The target is Sigma-70 region 2, from Cyanophyceae.

Target sequence: MNTPVKQNVKLETLKLFQEYEKNPKTRLRNKILELNFGLVRREAHHWVHQCPESYEDLVQVGSLGLIRAIERFSIGKGHAFSSFAIPYIRGEIQHYLREKNIQFVFPDAG

Starting nanobody binder, numbered sequentially rather than by an antibody scheme: DVQLQASGGGSVQAGGSLRLSCVASQNISDFFVAGWYRQVPGSQRERVALIILTHEYYAGSVEGRFTISRDNAKNSIYLQMNNLKPEDSAVYYCRAISYRPYWGQGTQVTVSS

Predicted structure:
């Protein structure tokens, strides 16, 4: 069961994307980013306990990933934005950590 | 492309205050990150204060003494520095991110005891 706040975020995000697809202004991108910033904070919070990098650096990096997801998302393809965006956020953070040669806590697949 | 011009540095006695300004050549409402970093000779540039969207973050060494702000109408990012200490002496750089990071030129802050 969705809480009213969580459902409001999904609906508002959809409305913003409908407007953004018609007129892709940076102001609208930043509104979508703000509304979905929790995705970045959650990912950054996960990684901050597994590496020496600061939370703020991880948030900045993850936010770039979320921006890339916003620019590539299409509302007509049947995906929820959050599911589409998480790989972009995670991928950007993982790339950053790899460039810094930081060990991950992931088990390797043999 | 995007230019950031930092100013407001100077010399001040410990306990004093300074206000740094950073003026952008483009509308700062397009930036989702705005911030201030500082560097002493021989050290890495360190994060002082950030605004990420509407959220403010401060280095522990400056929390309670420094305040970051932005004024979209003036395309400006500010750092109000109160109760300054000699350890705050550094070159201060503003930073902003829209699609990639941008740096301003540094402004020197010197705090004498």
């Amino acid at each position: 069961m969705n809480t009213p706040v969580k459902q409001n975020v999904k609906l508002e995000t959809l409305k913003l994307f409908q407007e953004y697809e018609k007129n892709p202004k940076t102001r609208l991108r930043n509104k979508i980013l703000e509304l979905n910033f929790g995705l970045v904070r959650r990912e950054a919070h996960h990684w901050v306990h597994q590496c020496p990098e600061s939370y703020e650096d991880l948030v900045q990096v993850g936010s770039l990933g979320l921006i890339r997801a916003i620019e590539r998302f299409s509302i007509g393809k049947g995906h929820a934005f959050s599911s589409f965006a998480i790989p972009y956020i995670r991928g950007e953070i993982q790339h950053y950590l790899r460039e810094k040669n930081i060990q991950f806590v992931f088990p390797d697949a043999g | 492309d995007v230019q950031l011009q930092a100013s407001g540095g100077g010399s001040v006695q410990a306990g004093g205050s300074l206000r740094l300004s950073c003026v952008a050549s483009q509308n700062i409402s397009d930036f989702f990150v705005a911030g201030w970093y500082r560097q002493v000779p021989g050290s890495q540039r360190e994060r002082v204060a950030l605004i990420i969207l509407t959220h403010e973050y401060y280095a522990g060494s400056v929390e309670g003494r420094f305040t970051i702000s932005r004024d979209n109408a003036k395309n400006s990012i500010y750092l109000q520095m109160n109760n300054l200490k000699p350890e705050d002496s550094a070159v201060y750089y503003c930073r902003a991110i829209s699609y990639r990071p941008y740096w301003g030129q540094g402004t020197q802050v010197t705090v004498s005891s």

All structures and binding effects here are computed predictions, plausible at best, and none has been measured.

## Mutant 1

The binder changes Thr54 to Ser (CDR2) and Ser98 to Leu (CDR3). Thr54 hydrogen-bonds to target Glu34, and the Ser98 backbone to target Arg29. Predicted affinity increases, making this the current lead. Ser54 only grazes Glu34, while Leu98 keeps the backbone bond. Binder Arg95 gains a hydrogen bond to target Gln60 and binder Ser29 loses one to target Asn30, leaving no clear explanation.

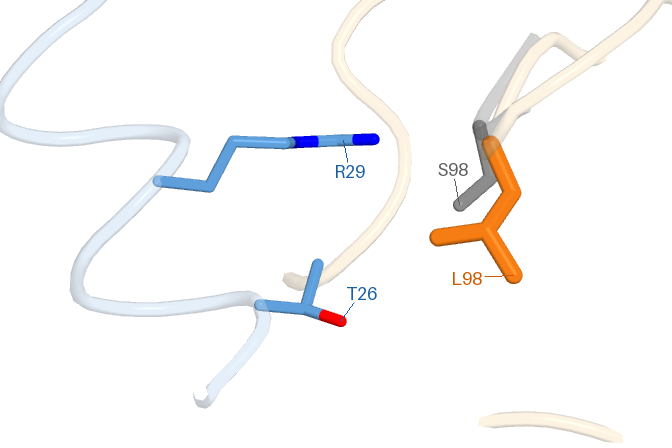
Ser98 to Leu near target Thr26 and Arg29, with the old side chain gray, the new one orange and target residues blue. Each close-up shows one of several predicted models, with close polar atoms joined by dashes; the text counts only contacts that most of the models share.

## Mutant 2

CDR2 takes Ile52 to His and Tyr57 to His. Ile52 rests against target Phe37 and Val59, and Tyr57 against target Glu56. Predicted affinity decreases sharply. His52 retains only Phe37, and His57 finds no stable partner. Polar imidazoles probably cover this partly hydrophobic surface poorly.

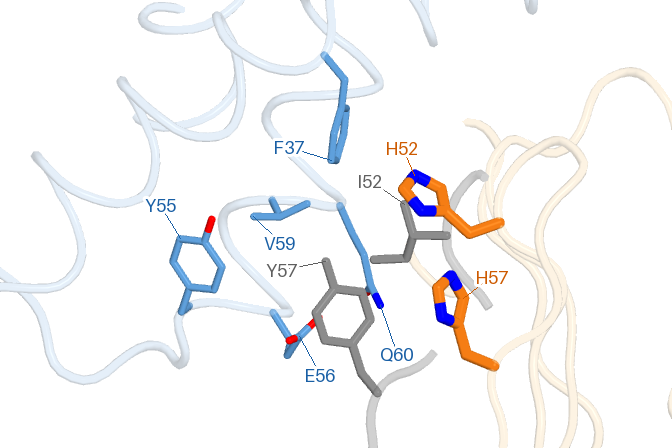
Ile52 to His and Tyr57 to His, with target Phe37, Glu56 and Val59.

## Mutant 3

The substitutions are Asp30 to Tyr (CDR1) and Leu53 to Pro. Asp30 touches target Thr26 and bonds through its backbone to target Arg29 and Asn30; Leu53 contacts target Leu33, Glu34 and Phe37. The predicted effect is strongly negative. The binder cannot be placed reliably, so new contacts are unknown, though proline may distort CDR2.

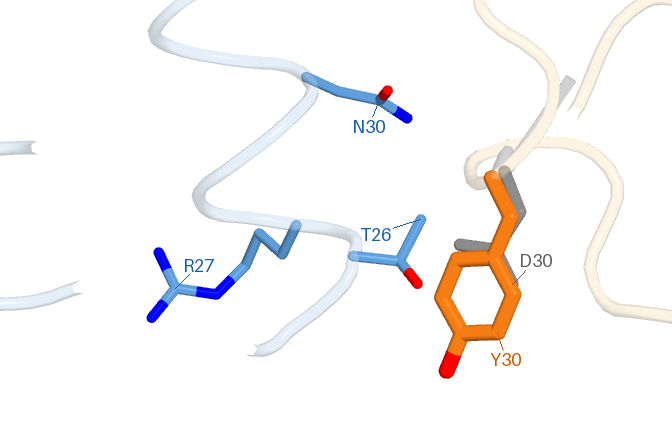
Asp30 to Tyr near target Thr26, Arg27 and Asn30.

## Mutant 4

This mutant pairs Asp30 to Leu with Arg95 to Tyr (CDR3). Asp30 engages target Thr26, Arg29 and Asn30, and Arg95 hydrogen-bonds to target Gln60. It is a poorer predicted binder. Tyr95 keeps that bond and leans against Gln60, but Leu30 holds only Asn30. Binder Phe32, Val33 and Leu53 also shed contacts, suggesting looser seating.

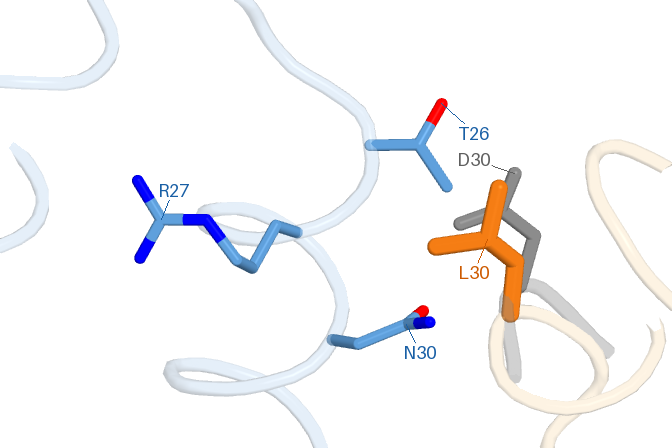
Asp30 to Leu beside target Thr26, Arg27 and Asn30.

## Mutant 5

Next come Asp30 to Ser and Tyr99 to Ile (CDR3). Asp30 again meets target Thr26, Arg29 and Asn30, while Tyr99 hydrogen-bonds to Thr26 and lies against target Glu71. The pair is expected to hurt considerably. Ser30 keeps only the Asn30 bond and Ile99 disengages, so both loops probably lose their hold around Thr26.

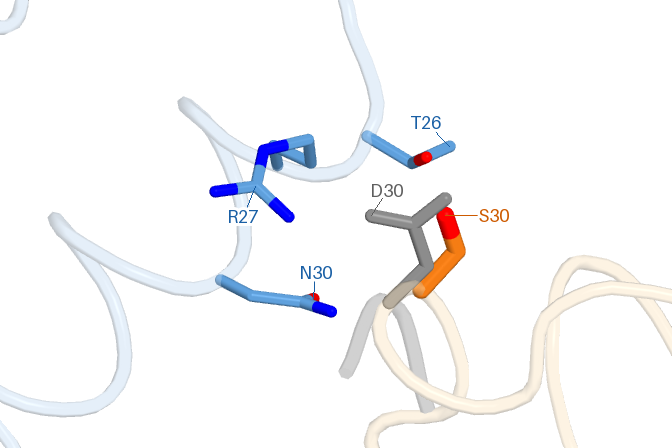
Asp30 to Ser, with target Thr26, Arg27 and Asn30.

## Mutant 6

The binder takes Ser29 to Glu (CDR1) and Leu53 to Val. Ser29 skims target Asn30, and Leu53 contacts target Leu33, Glu34 and Phe37. The predicted effect is positive, and this becomes the current lead. Glu29 lies along target Arg27, a plausible charge match, and its backbone bonds to Asn30. Val53 gives up Phe37, but its smaller size may let CDR2 settle closer: binder Ser54 gains a backbone bond to Glu34.

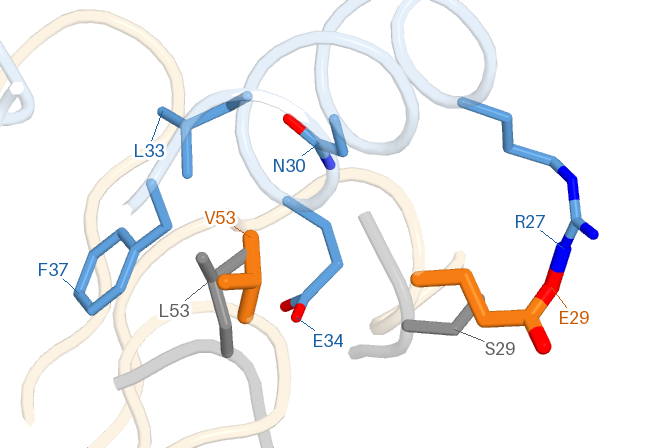
Leu53 to Val and Ser29 to Glu, with target Arg27, Asn30, Leu33, Glu34 and Phe37.

## Mutant 7

Tyr57 to His is combined with Ile97 to Val (CDR3). Tyr57 covers target Tyr55 and Glu56, whereas Ile97 hardly reaches target Gln60. The result is a much poorer predicted binder. Val97 remains marginal, His57 merely brushes Glu56, and binder Leu50 and Ile52 leave Gln60. The smaller ring probably supports CDR2 less well.

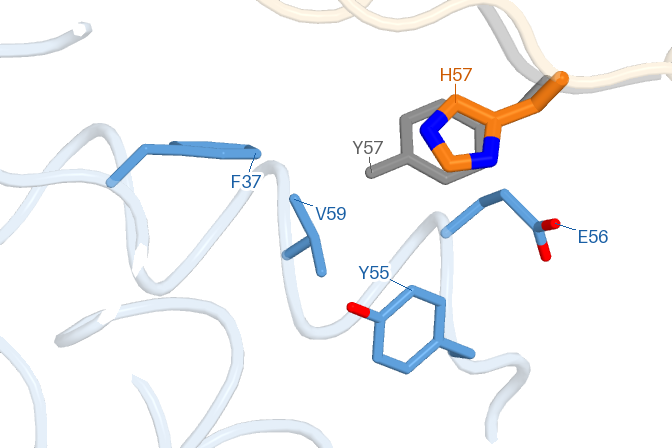
Tyr57 to His near target Phe37, Tyr55, Glu56 and Val59.

## Mutant 8

CDR2 receives Ser54 to Asn and His55 to Trp. Both original residues hydrogen-bond to target Glu34, and His55 also touches target Phe37. Predicted affinity decreases greatly. Asn54 keeps a side-chain bond but not the backbone one, and Trp55 contacts only Phe37. The bulky indole may be unable to serve both partners.

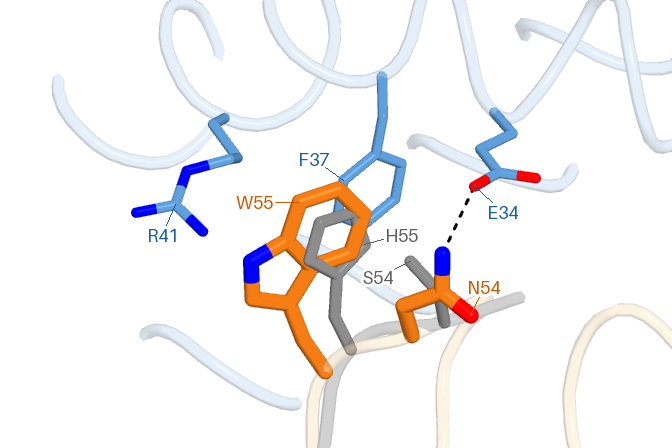
His55 to Trp and Ser54 to Asn, with target Glu34, Phe37 and Arg41.

## Mutant 9

This mutant carries Phe32 to Met (CDR1) and Tyr99 to Asp. Phe32 nestles among target Leu33, Ser63, Leu64 and Ile67, and Tyr99 rests on target Glu71. The predicted effect is severely negative. Met32 shifts from Ser63 and Leu64 toward target Arg29 and Asn30, and binder Asp30 loses its backbone bonds. Asp99 has no lasting contact, perhaps being too short and repelled by Glu71.

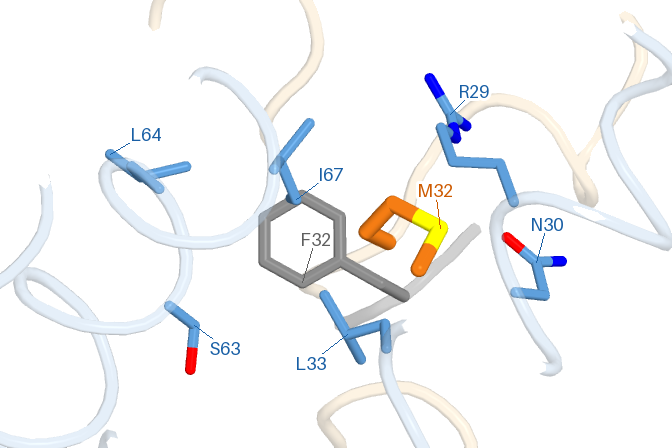
Phe32 to Met among target Arg29, Asn30, Leu33, Ser63, Leu64 and Ile67.

## Mutant 10

Asp30 to Tyr returns, now with Val53 to His. Asp30 engages target Thr26, Arg29 and Asn30, and Val53 touches target Leu33 and Glu34. These substitutions are expected to hurt badly. Tyr30 contacts Asn30 without the backbone bonds, His53 keeps only Glu34, and binder Phe32 leaves target Ser63 and Leu64. The larger rings plausibly displace the loops.

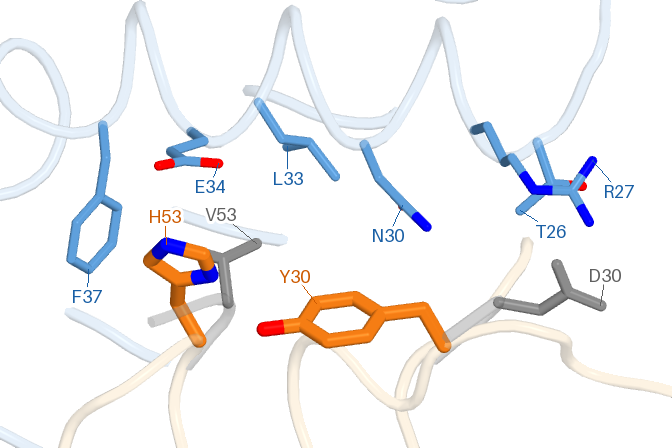
Asp30 to Tyr and Val53 to His, with target Thr26, Asn30, Leu33 and Glu34.

## Mutant 11

The binder changes Ser54 to Arg and Tyr57 to Gln. Ser54 hydrogen-bonds to target Glu34, and Tyr57 spans target Tyr55 and Glu56. Predicted affinity decreases steeply. Arg54 forms a salt bridge with Glu34, but Gln57 loses Tyr55, and binder Phe32 and Leu50 lose contacts. The new charge pair apparently cannot offset the reduced packing.

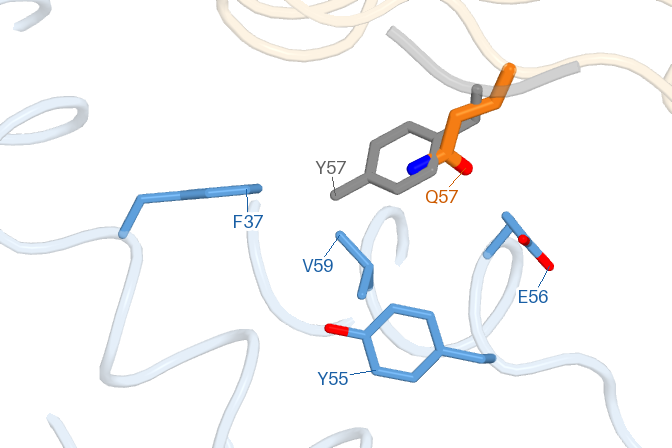
Tyr57 to Gln beside target Phe37, Tyr55, Glu56 and Val59.

## Mutant 12

Asp30 to Ala accompanies Ser54 to Ile. Asp30 meets target Thr26, Arg29 and Asn30, and Ser54 bonds to target Glu34. This is a far poorer predicted binder. Ala30 preserves the old contacts, while Ile54 touches Glu34 without bonding and binder His55 loses its Glu34 bond too. Branching at 54 may disturb CDR2, or the Asp30 charge may matter in ways the contacts miss.

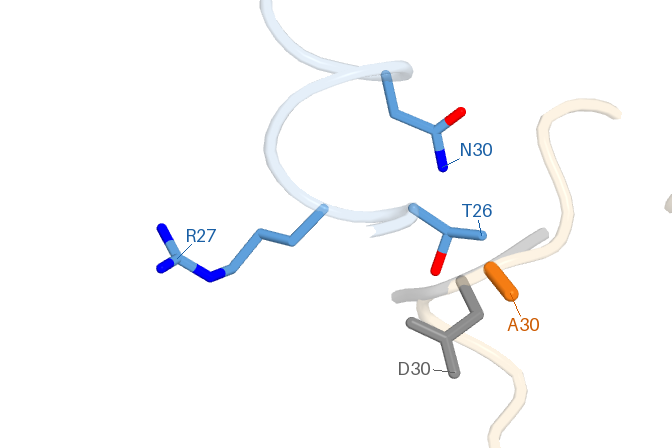
Asp30 to Ala near target Thr26, Arg27 and Asn30.

## Mutant 13

The substitutions are His55 to Arg and Tyr99 to Leu. His55 bridges target Glu34 and Phe37, and Tyr99 contacts target Glu71. A strongly negative effect is predicted. Arg55 keeps Phe37 but loses the Glu34 bond and approaches target Arg41, where repulsion is likely. Leu99 only grazes target Arg29 and Glu71.

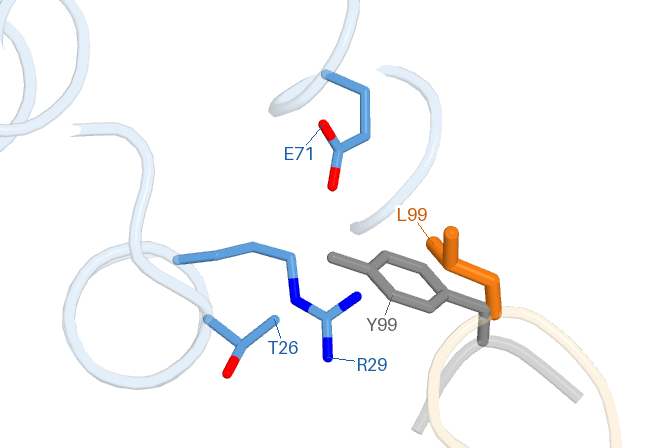
Tyr99 to Leu, with target Thr26, Arg29 and Glu71.

## Mutant 14

This mutant combines Val33 to Met (CDR1) with Ile97 to Tyr. Both original residues scarcely reach target Gln60. The pair is expected to help, and the mutant becomes the current lead. Met33 lies against Gln60 and target Leu64, while Tyr97 hydrogen-bonds to Gln60 and covers Leu64. Binder framework residues Tyr37 and Arg47 also gain bonds to Gln60. The longer side chains probably fill unused space.

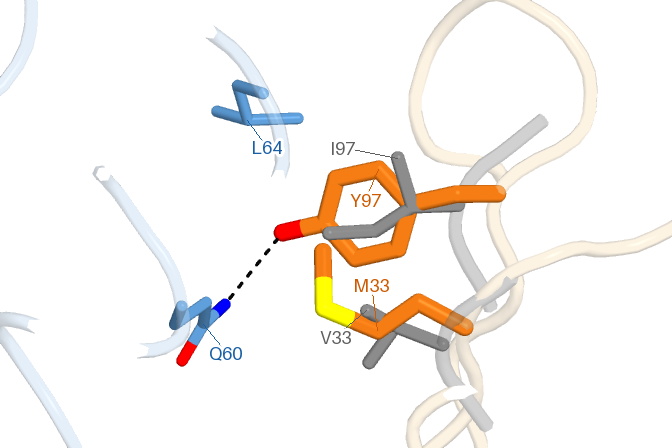
Ile97 to Tyr and Val33 to Met beside target Gln60 and Leu64.

## Mutant 15

CDR1 takes Asp30 to Glu and Phe31 to His. Asp30 hydrogen-bonds to target Thr26 and, through its backbone, to target Arg29 and Asn30; the Phe31 backbone also bonds to Asn30. Predicted affinity decreases. Both new residues make only glancing contact, and binder Glu29 loses its Asn30 bond. Keeping the charge seems insufficient, perhaps because loop geometry matters.

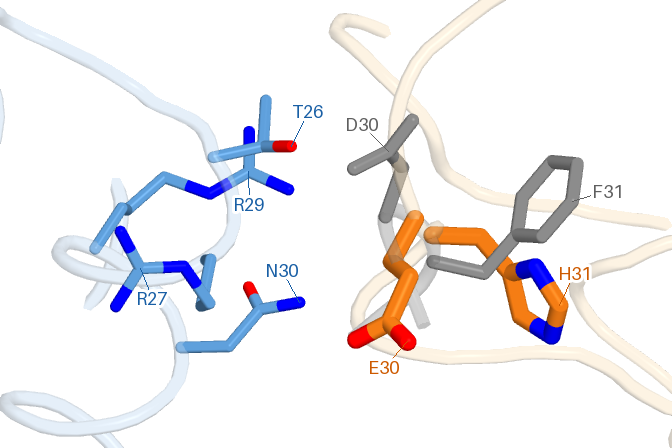
Asp30 to Glu and Phe31 to His, with target Thr26, Arg27, Arg29 and Asn30.

## Mutant 16

CDR2 carries Ser54 to Met and Tyr58 to Ser. Ser54 hydrogen-bonds to target Glu34, and Tyr58 just brushes target Glu56. Predicted affinity is essentially unchanged, and the current lead stays. Met54 rests against Glu34 and Ser58 remains peripheral, suggesting that the hydrogen bond at 54 is replaceable.

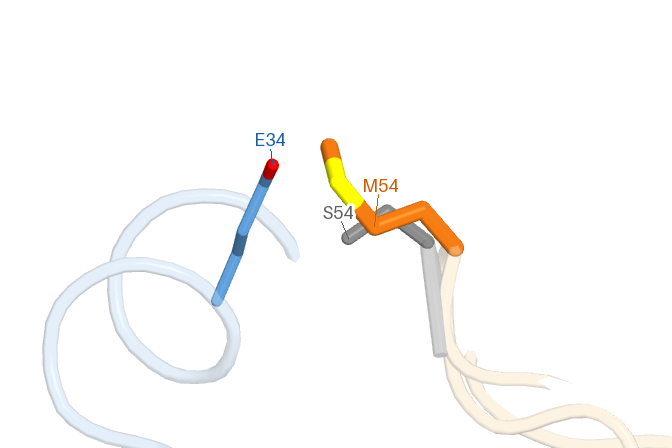
Ser54 to Met next to target Glu34.

## Final design

The best design is mutant 14, a far better predicted binder than the start, with a confidently modelled interface. It carries Ser29 to Glu, Val33 to Met, Leu53 to Val, Thr54 to Ser, Ile97 to Tyr and Ser98 to Leu.

Final sequence: DVQLQASGGGSVQAGGSLRLSCVASQNIEDFFMAGWYRQVPGSQRERVALIIVSHEYYAGSVEGRFTISRDNAKNSIYLQMNNLKPEDSAVYYCRAYLYRPYWGQGTQVTVSS

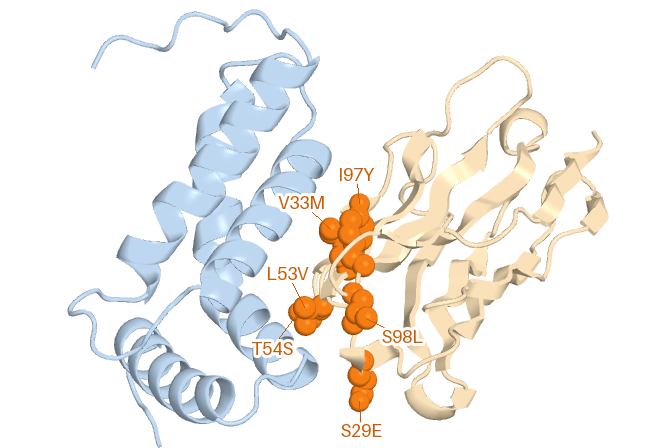
The final complex, with the target pale blue, the binder pale orange and substituted side chains as orange spheres.

Because substitutions come in pairs, individual preferences are inferred. The predictions favor a CDR1 whose backbone bonds to target Arg29 and Asn30, with binder Asp30 retained and binder Glu29 forming a salt bridge to target Arg27. They favor binder Phe32 against target Leu33, Leu64 and Ile67, and long side chains, binder Met33 and Tyr97, over target Gln60 and Leu64. Framework Arg47 supplies a positive charge for target Asp57.

Around target Glu34, Phe37 and Val59, the preferred binder residues are hydrophobic Ile52, compact Val53 and hydrogen-bonding His55, while position 54 appears to accept Ser or Met. Binder Tyr57 and Tyr99 provide broad aromatic contact near target Tyr55 and Glu71, respectively. The predictions argue against replacing Asp30 or either of these tyrosines, putting Pro or His at 53, adding bulk at 55, or placing positive charge near target Arg41.